Reshaping a minibinder against limonene-1,2-epoxide hydrolase

The starting design was a 63-residue minibinder that rested two helices and an aromatic tail against limonene-1,2-epoxide hydrolase from Streptosporangiales.

Target sequence: MKGEVRAKEQDHDHHRPRAVVIRYVEAVRDGDADVIYDSFAADATWHYPGDLPISKTWHGRDAIVDDFLGGMGPILVPGSMTIELVGTIAEGDRVVAEWTSKADTVFGTVYDNRCIGVFTVRDGKITSVVEYSDTRHVAAALFPGHGAPVLARTVQAP

Starting binder: SKERKERRKEARLRMLLEAYEWYLKYSDDDDDDDQAEELFEKAFENFEEIFAKDDDDDFIYFF

This is the structural model for those sequences.
């Protein structure tokens, strides 16, 4: 029983929950649109925290990838996004991933966040994500006006 | 695909408009409209540039 399965494990390692999530985070880091899209089940969900325009449960792969992940582009300076996977903790089909995300914005602010996602993986696809991050920072960097006015035209001289 | 590309274009415009409405909702100073236009001018310019050159391989995914 156990000896016969061992020879094939490397060919199926990409289906293990931790490996699926690492591949996904690396695909986002590298801008691999095909791997990003392929990583999700068709009916996957992504919950984004807080009370911001993006703070909701996104239902379905198209909504996650195209509306949420891809919808933020106009706010970000092209080529400025950097993502680093800090690590993962896995138990069964659940994977906690920690990453950092940095970008310049068209508002002149800097997005610089540390994030955690609780990923559920089934049949080699992400079926749900619950994200946790510093949503006060998200508001200040990406949605100016939320408690921290932008003063670009009235910057105090030193 | 072409259908997904059109979906992303609509999503980007909707996100810009929601961010603009967000600013107006949480700003009640006398200069709200002028401040909103200055703040979002760069975002709308970025949208115009991306829209004109939109390709699946050239886009930033927020994460």
């Amino acid at each position: 029983m156990k000896g016969e399965v061992r020879a094939k494990e490397q060919d199926h390692d990409h289906h293990r929950p931790r490996a699926v999530v690492i591949r996904y985070v690396e695909a986002v880091r590298d801008g691999d649109a095909d791997v990003i899209y392929d990583s999700f089940a068709a009916d996957a969900t992504w919950h984004y925290p807080g009370d911001l325009p993006i703070s909701k449960t996104w239902h379905g792969r198209d909504a996650i990838v195209d509306d949420f992940l891809g919808g933020m582009g106009p706010i970000l300076v092209p080529g400025s996004m950097t993502i680093e996977l800090v690590g993962t903790i896995a138990e069964g089909d659940r994977v906690v991933a920690e990453w950092t995300s940095k970008a310049d914005t068209v508002f002149g602010t800097v997005y610089d966040n540390r994030c955690i996602g609780v990923f559920t993986v089934r049949d080699g696809k992400i079926t749900s994500v619950v994200e946790y991050s510093d949503t006060r920072h998200v508001a200040a960097a990406l949605f100016p006006g939320h408690g921290a006015p932008v003063l670009a035209r009235t910057v105090q001289a030193p | 695909s072409k259908e997904r590309k059109e979906r992303r274009k609509e999503a980007r415009l909707r996100m810009l408009l929601e961010a603009y409405e967000w600013y107006l909702k949480y700003s009640d100073d006398d200069d709200d409209d002028d401040q909103a236009e200055e703040l979002f001018e760069k975002a709308f310019e970025n949208f115009e540039e991306i829209f004109a050159k939109d390709d699946d391989d050239d886009f930033i995914y927020f994460f």

The binder's first helix ran from an acidic patch, target Asp62, Asp66 and Asp67, to a nonpolar surface around target Phe143. Its second helix lay across target Pro74 and Phe107, while its tail placed Phe62 and Phe63 in a largely hydrophobic pocket. All structures and effects described here were computed, by comparing modelled interfaces, and none was measured. Each variant made replacements in the parent sequence, the best binder up to that point.

The first variant combined p.Arg4Lys, p.Phe40Ala and p.Phe59Tyr. Arg4 had formed a salt bridge with target Asp66, while Phe40 touched target Phe107 and Phe59 grazed target Gly70. Predicted affinity decreased. The binder shifted, and although Tyr59 hydrogen-bonded to the backbone of target Asp66, Lys4 lacked the salt bridge and Ala40 made no lasting contact. Those losses may have outweighed the new bond.

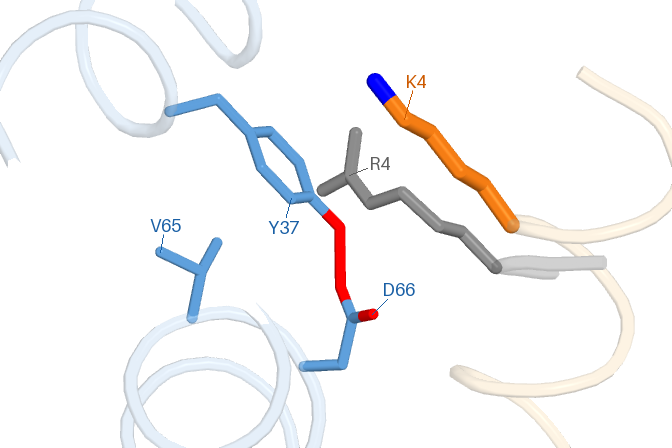
The p.Arg4Lys site, with the old side chain gray, the new one orange, and target Tyr37, Val65 and Asp66 blue. In every panel, a dashed line is a polar contact in that particular model; the text counts only contacts that most of the models share.

Next, p.Arg4His altered the same arginine, and p.Ala43Met enlarged a residue that scarcely reached target Pro74 and Val106. The pair was predicted to be neutral and was not kept. His4 hydrogen-bonded to target Asp66 and Met43 reached target Ile75 and Phe107, but binder Phe40 lost its contact, suggesting an even trade.

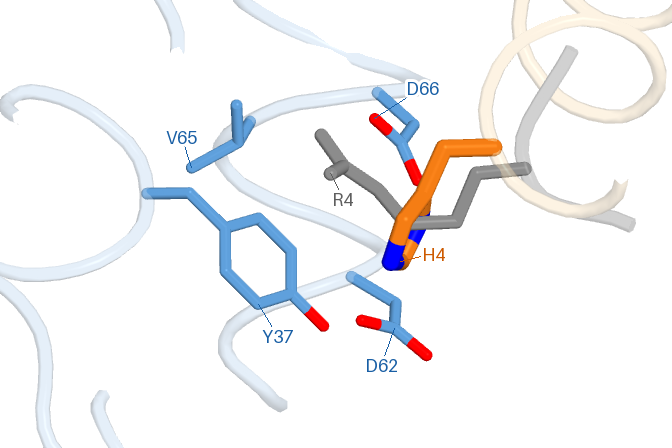
Replacement p.Arg4His beside target Tyr37, Asp62 and Asp66.

Another variant carried p.Arg8Gln, p.Met15Trp and p.Phe40Trp. Arg8 had paired with target Asp66, Met15 had nestled among target Ile54, Gly71, Met72 and Phe143, and Phe40 had met target Phe107. Predicted affinity fell sharply. The binder could not be placed reliably, so no contacts explain the result, though tryptophan may have been too bulky for the methionine's space.

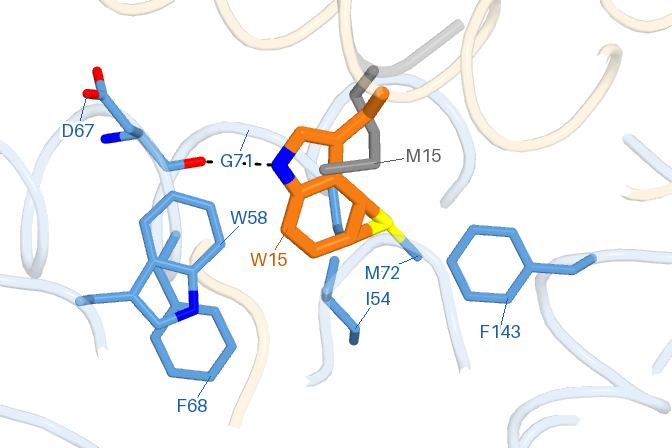
Replacement p.Met15Trp among target Ile54, Gly71, Met72 and Phe143.

On the second helix, p.Leu39Asp and p.Lys42Phe changed a leucine that touched target Phe107 and a lysine that brushed target Val106. This variant ranked lower. Asp39 only skimmed target Val106, and Phe42 found no consistent partner. A short, charged side chain was probably a poor match for this nonpolar patch.

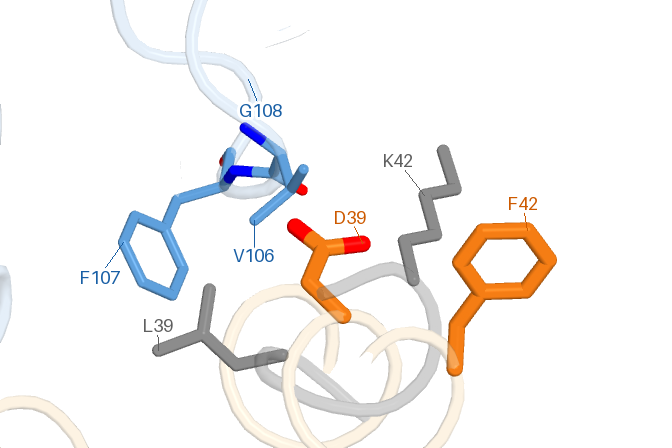
Replacements p.Leu39Asp and p.Lys42Phe near target Val106 and Phe107, with the old binder laid onto the new pose.

Two aromatics changed with p.Trp22Tyr and p.Phe63Ile. Trp22 had covered target Asp51, Leu52, Pro53 and Phe143, while Phe63 sat among target residues including Tyr24, Val28, Trp46 and Trp99. Predicted affinity was essentially unchanged, and the parent sequence stayed. Tyr22 hydrogen-bonded to the backbone of target Asp51, and Ile63 retained much of the pocket without reaching target Tyr24 or Val25. A ring at the binder's tip appeared dispensable.

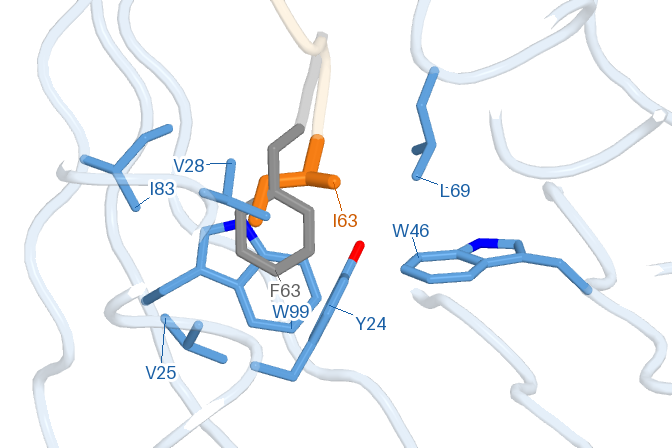
Replacement p.Phe63Ile among target Tyr24, Val28, Trp46 and Trp99.

The pocket residue changed again when p.Phe63Asn joined p.Phe40Ile and p.Phe59Leu, whose original rings lay by target Phe107 and Gly70, respectively. The combination was predicted to be deleterious. Asn63 hydrogen-bonded to target Tyr24 but lost touch with Trp46, Ile83 and Trp99 in the pocket wall, perhaps because it was too short. Ile40 and Leu59 offered little contact and may have shared the blame.

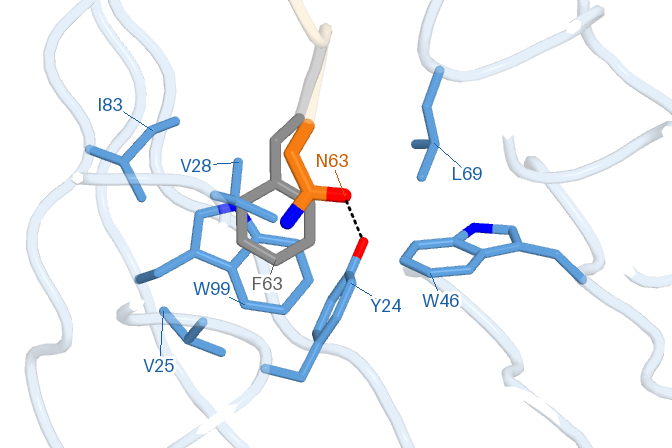
Replacement p.Phe63Asn with target Tyr24, Trp46, Ile83 and Trp99.

In the first helix, p.Arg12Tyr and p.Leu16Tyr replaced two neighbors of target Pro74, of which Arg12 also hydrogen-bonded to the backbone of target Gly70. Predicted affinity fell. Tyr12 lay along the same stretch without that bond, and Tyr16 made no stable contact. Rigid rings may have followed this glycine-rich surface less well than flexible chains.

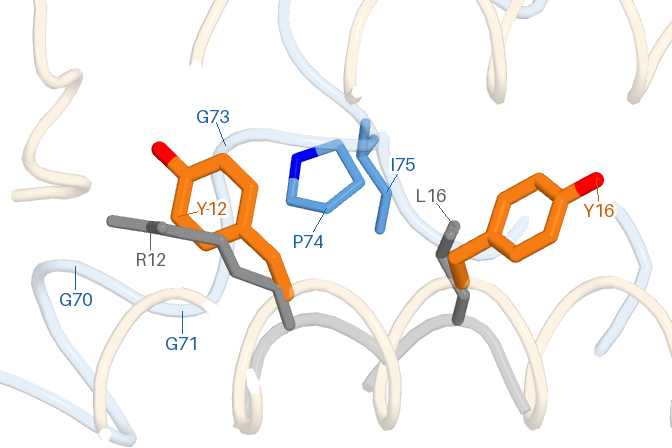
Replacements p.Arg12Tyr and p.Leu16Tyr near target Gly70, Gly71 and Pro74.

Then came p.Met15Thr, p.Glu18Tyr and p.Glu38Trp. Met15 had occupied the hollow by target Ile54 and Met72, Glu18 had grazed target Pro53, and Glu38 had no regular partner. The variant ranked far lower. No dependable arrangement emerged, leaving the cause uncertain, but a small, polar threonine could have left the hollow underfilled.

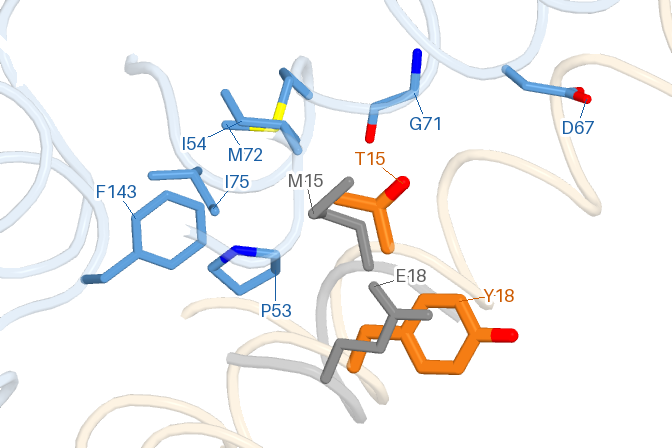
Replacements p.Met15Thr and p.Glu18Tyr near target Pro53, Ile54, Met72 and Phe143.

That methionine also changed in a variant combining p.Met15Phe with p.Arg4His, at the salt bridge to target Asp66, and p.Gln35Arg, outside the interface. The predicted effect was neutral, so none was retained. Phe15 touched target Met72, Ile75 and Phe143, and His4 again hydrogen-bonded to target Asp66. The hollow apparently accepted a hydrophobic residue sized between threonine and tryptophan.

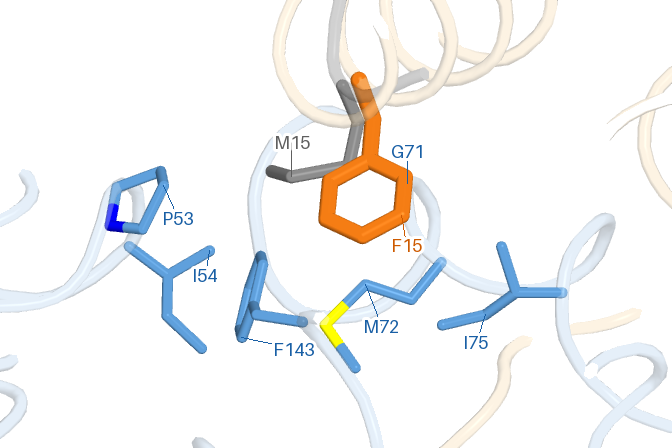
Replacement p.Met15Phe among target Met72, Ile75 and Phe143.

With p.Arg12Gln and p.Phe63Gln, glutamines replaced the arginine bonded to target Gly70 and the phenylalanine in the pocket. Predicted affinity increased, and both entered the parent sequence. Gln12 preserved the arginine's hydrogen bond. Gln63 hydrogen-bonded to target Tyr24, stayed against Val28 and Trp46 in the pocket, and added a backbone hydrogen bond to target Trp99 alongside the existing one to Ser101. One methylene longer than asparagine, glutamine plausibly reached the polar groups while still filling the space, although its contribution was not isolated.

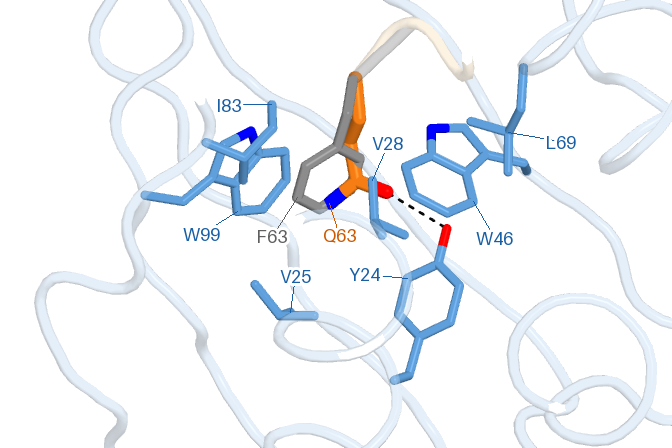
Replacement p.Phe63Gln among target Tyr24, Val28, Trp46 and Trp99.

This parent sequence received p.Arg7Gln, p.Ala11Val and p.Phe44Ile. Arg7 had formed a salt bridge with target Asp67, Ala11 sat against that same aspartate, and Phe44 had no persistent target contact. The set was predicted to destabilize the complex severely. There was no trustworthy structure to inspect, but lost charge pairing, crowding by valine or a disturbed binder fold were all possible causes.

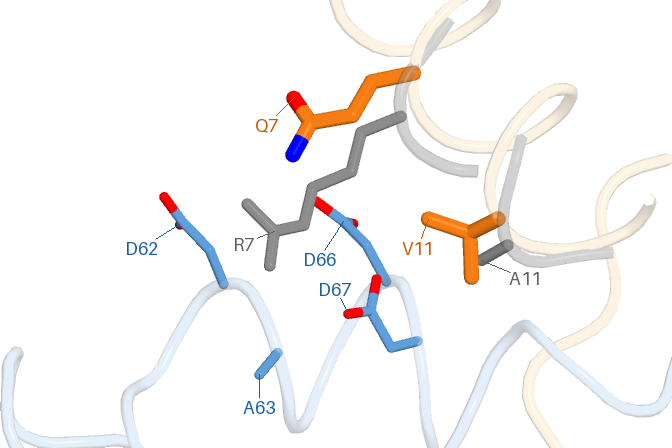
Replacements p.Arg7Gln and p.Ala11Val by target Asp62, Asp66 and Asp67.

A further variant joined p.Arg4His to p.Leu39Met and p.Lys42Leu. Arg4 had contacted target Tyr37 and Asp66, Leu39 had touched target Phe107, and Lys42 had skimmed target Val106. Predicted affinity rose, and all three were carried forward. Met39 spanned target Phe107 and Pro144, Leu42 remained peripheral, and binder Tyr26 and Ala43 gained contacts. Since His4, again bonded to target Asp66, had previously appeared in neutral variants, a better nonpolar fit along the second helix seemed the likelier explanation.

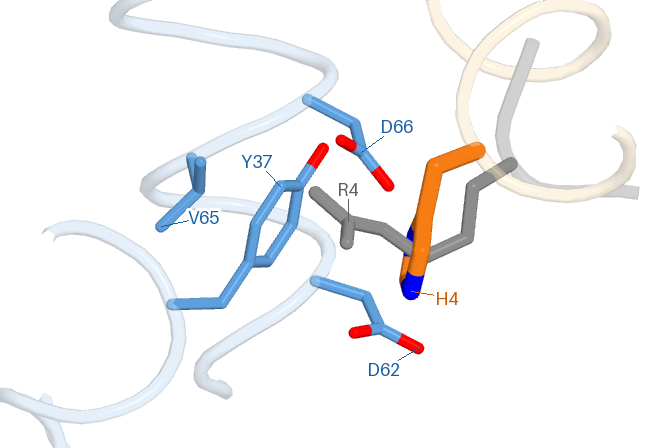
Replacement p.Arg4His with target Tyr37, Val65 and Asp66.

The pair p.Arg7Ile and p.Gln35Ala removed an arginine that touched target Asp62 and Asp66 and bridged to Asp67, plus a glutamine outside the interface. Predicted affinity decreased steeply. Ile7 reached only target Asp66, and Ala35 remained uninvolved. The most likely cause was the loss of a positive charge facing the acidic patch.

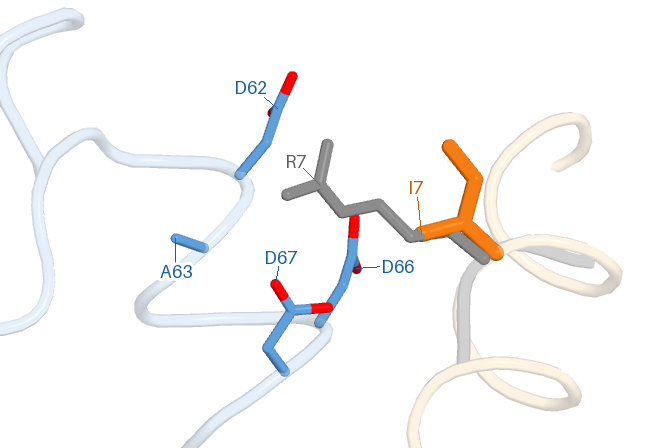
Replacement p.Arg7Ile opposite target Asp62, Asp66 and Asp67.

Next were p.Leu42Phe, p.Phe59Leu and p.Gln63Met. Leu42 had brushed target Val106 and Phe107, Phe59 had rested on target Gly70, and Gln63 had hydrogen-bonded within the pocket. Together they were predicted to be deleterious. Phe42 and Leu59 hardly engaged the target. Met63 made broad nonpolar contact but lacked the bonds to target Tyr24 and Ser101, suggesting that filling the pocket could not substitute for satisfying its polar groups.

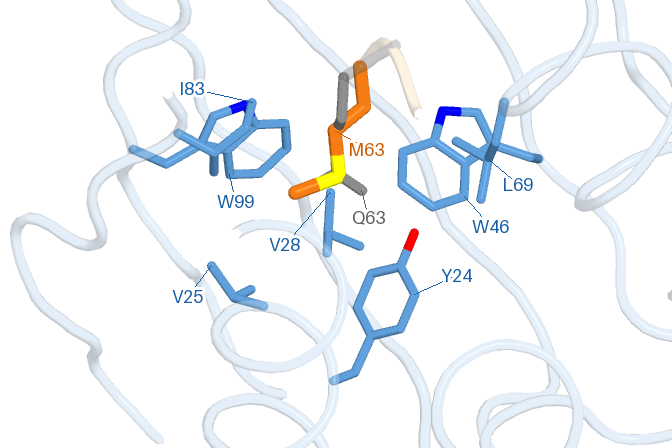
Replacement p.Gln63Met among target Tyr24, Val25, Trp46 and Trp99.

In the variant with p.Arg8Lys and p.Phe47Val, the outgoing arginine had hydrogen-bonded to target Tyr37 and touched Asp66, while the phenylalanine had leaned on target Pro74. It ranked lower. Lys8 stayed beside target Asp66 but lost the hydrogen bond, and Val47 still met the proline. Lysine's shorter reach and valine's smaller surface could each have mattered.

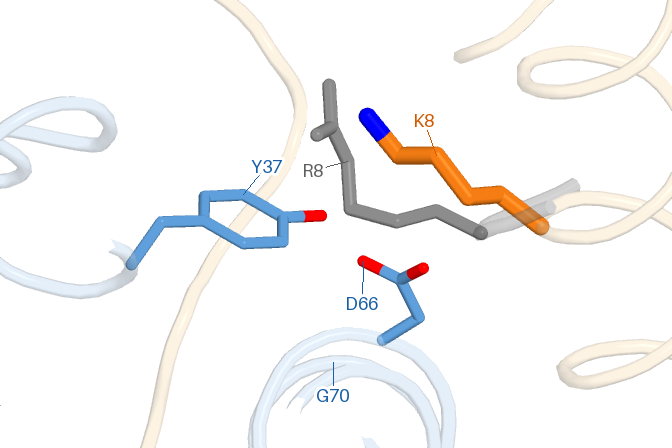
Replacement p.Arg8Lys near target Tyr37, Asp66 and Gly70.

Another combination was p.Asp29Glu, p.Ala43Met and p.Tyr61Trp. Asp29 had no regular target contact, Ala43 touched target Pro74 and Phe107, and Tyr61 lay against target Ala33, Ile36, Val65 and Leu69. The variant was predicted to stabilize the complex and became the parent sequence. Trp61 kept the tyrosine's partners and extended to target Gly31, Tyr37 and Gly70, whereas Met43 had the same partners as alanine and Glu29 remained uninvolved. The broader indole ring offered a plausible explanation, though the three effects could not be separated.

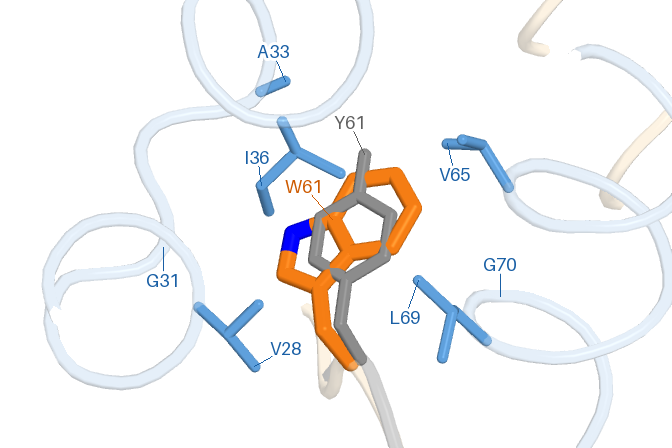
Replacement p.Tyr61Trp against target Gly31, Ala33, Ile36 and Leu69.

The replacements p.Arg7Lys, p.Tyr23Phe and p.Ile60Ser followed. Arg7 had bridged to target Asp62 and Asp67, Tyr23 had touched target Pro144 and Gly145, and Ile60 had contacted target Leu76, Pro78 and Met81. Predicted affinity fell. Lys7 lost the bridge to target Asp67, Phe23 moved toward target Phe107 and Phe143, and Ser60 exchanged nonpolar contacts for a backbone hydrogen bond with target Gly79. Reduced charge pairing and hydrophobic contact probably outweighed the gains.

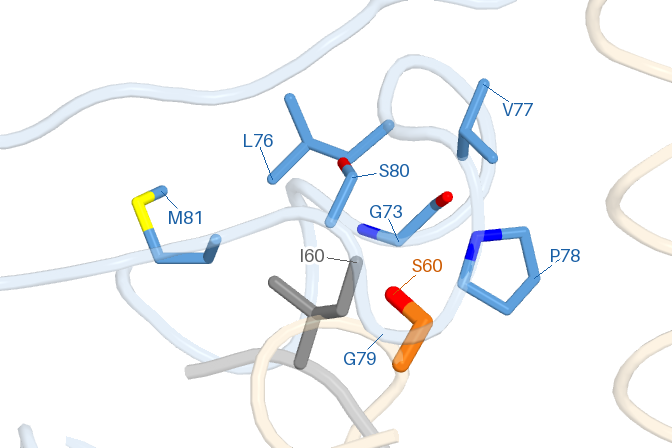
Replacement p.Ile60Ser beside target Leu76, Pro78, Gly79 and Met81.

The best design overall carried p.Arg4His, p.Arg12Gln, p.Asp29Glu, p.Leu39Met, p.Lys42Leu, p.Ala43Met, p.Tyr61Trp and p.Phe63Gln. It ranked far higher than the start, and its interface was predicted with confidence.

Final binder: SKEHKERRKEAQLRMLLEAYEWYLKYSDEDDDDDQAEEMFELMFENFEEIFAKDDDDDFIWFQ

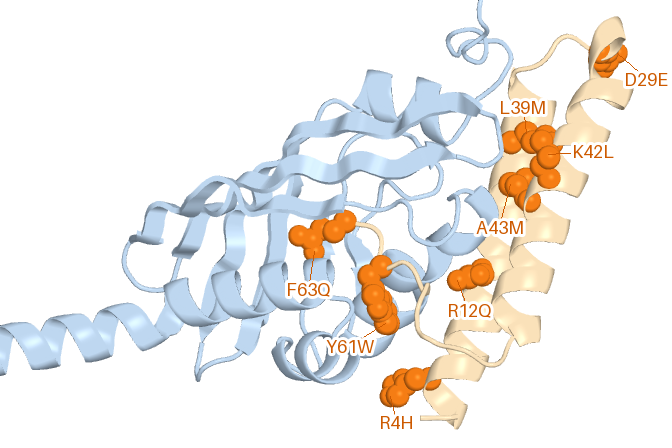
The whole final complex, with the target pale blue, the binder pale orange, and side chains that differ from the start as orange spheres.

Against the target's acidic patch, the predictions favored arginine at binder positions 7 and 8, with histidine acceptable at 4 and a small alanine retained at 11. Farther along, they favored a hydrogen-bond donor at 12 for target Gly70, methionine or phenylalanine at 15, and flexible nonpolar chains at 39 and 43 over target Phe107. The preferred tail had hydrophobic Ile60, broad Trp61, the never-varied Phe62, and Gln63 to both occupy the pocket and hydrogen-bond to target Tyr24.

Because replacements came in groups, these preferences remain inferences. The clearest thing to avoid was giving up binder Arg7, since every variant without it ranked lower, and far lower when the charge went too. The predictions also disfavored variants with tryptophan or threonine at binder position 15, tyrosines at 12 and 16, aspartate at 39, phenylalanine at 42, or short polar side chains at 60 and 63.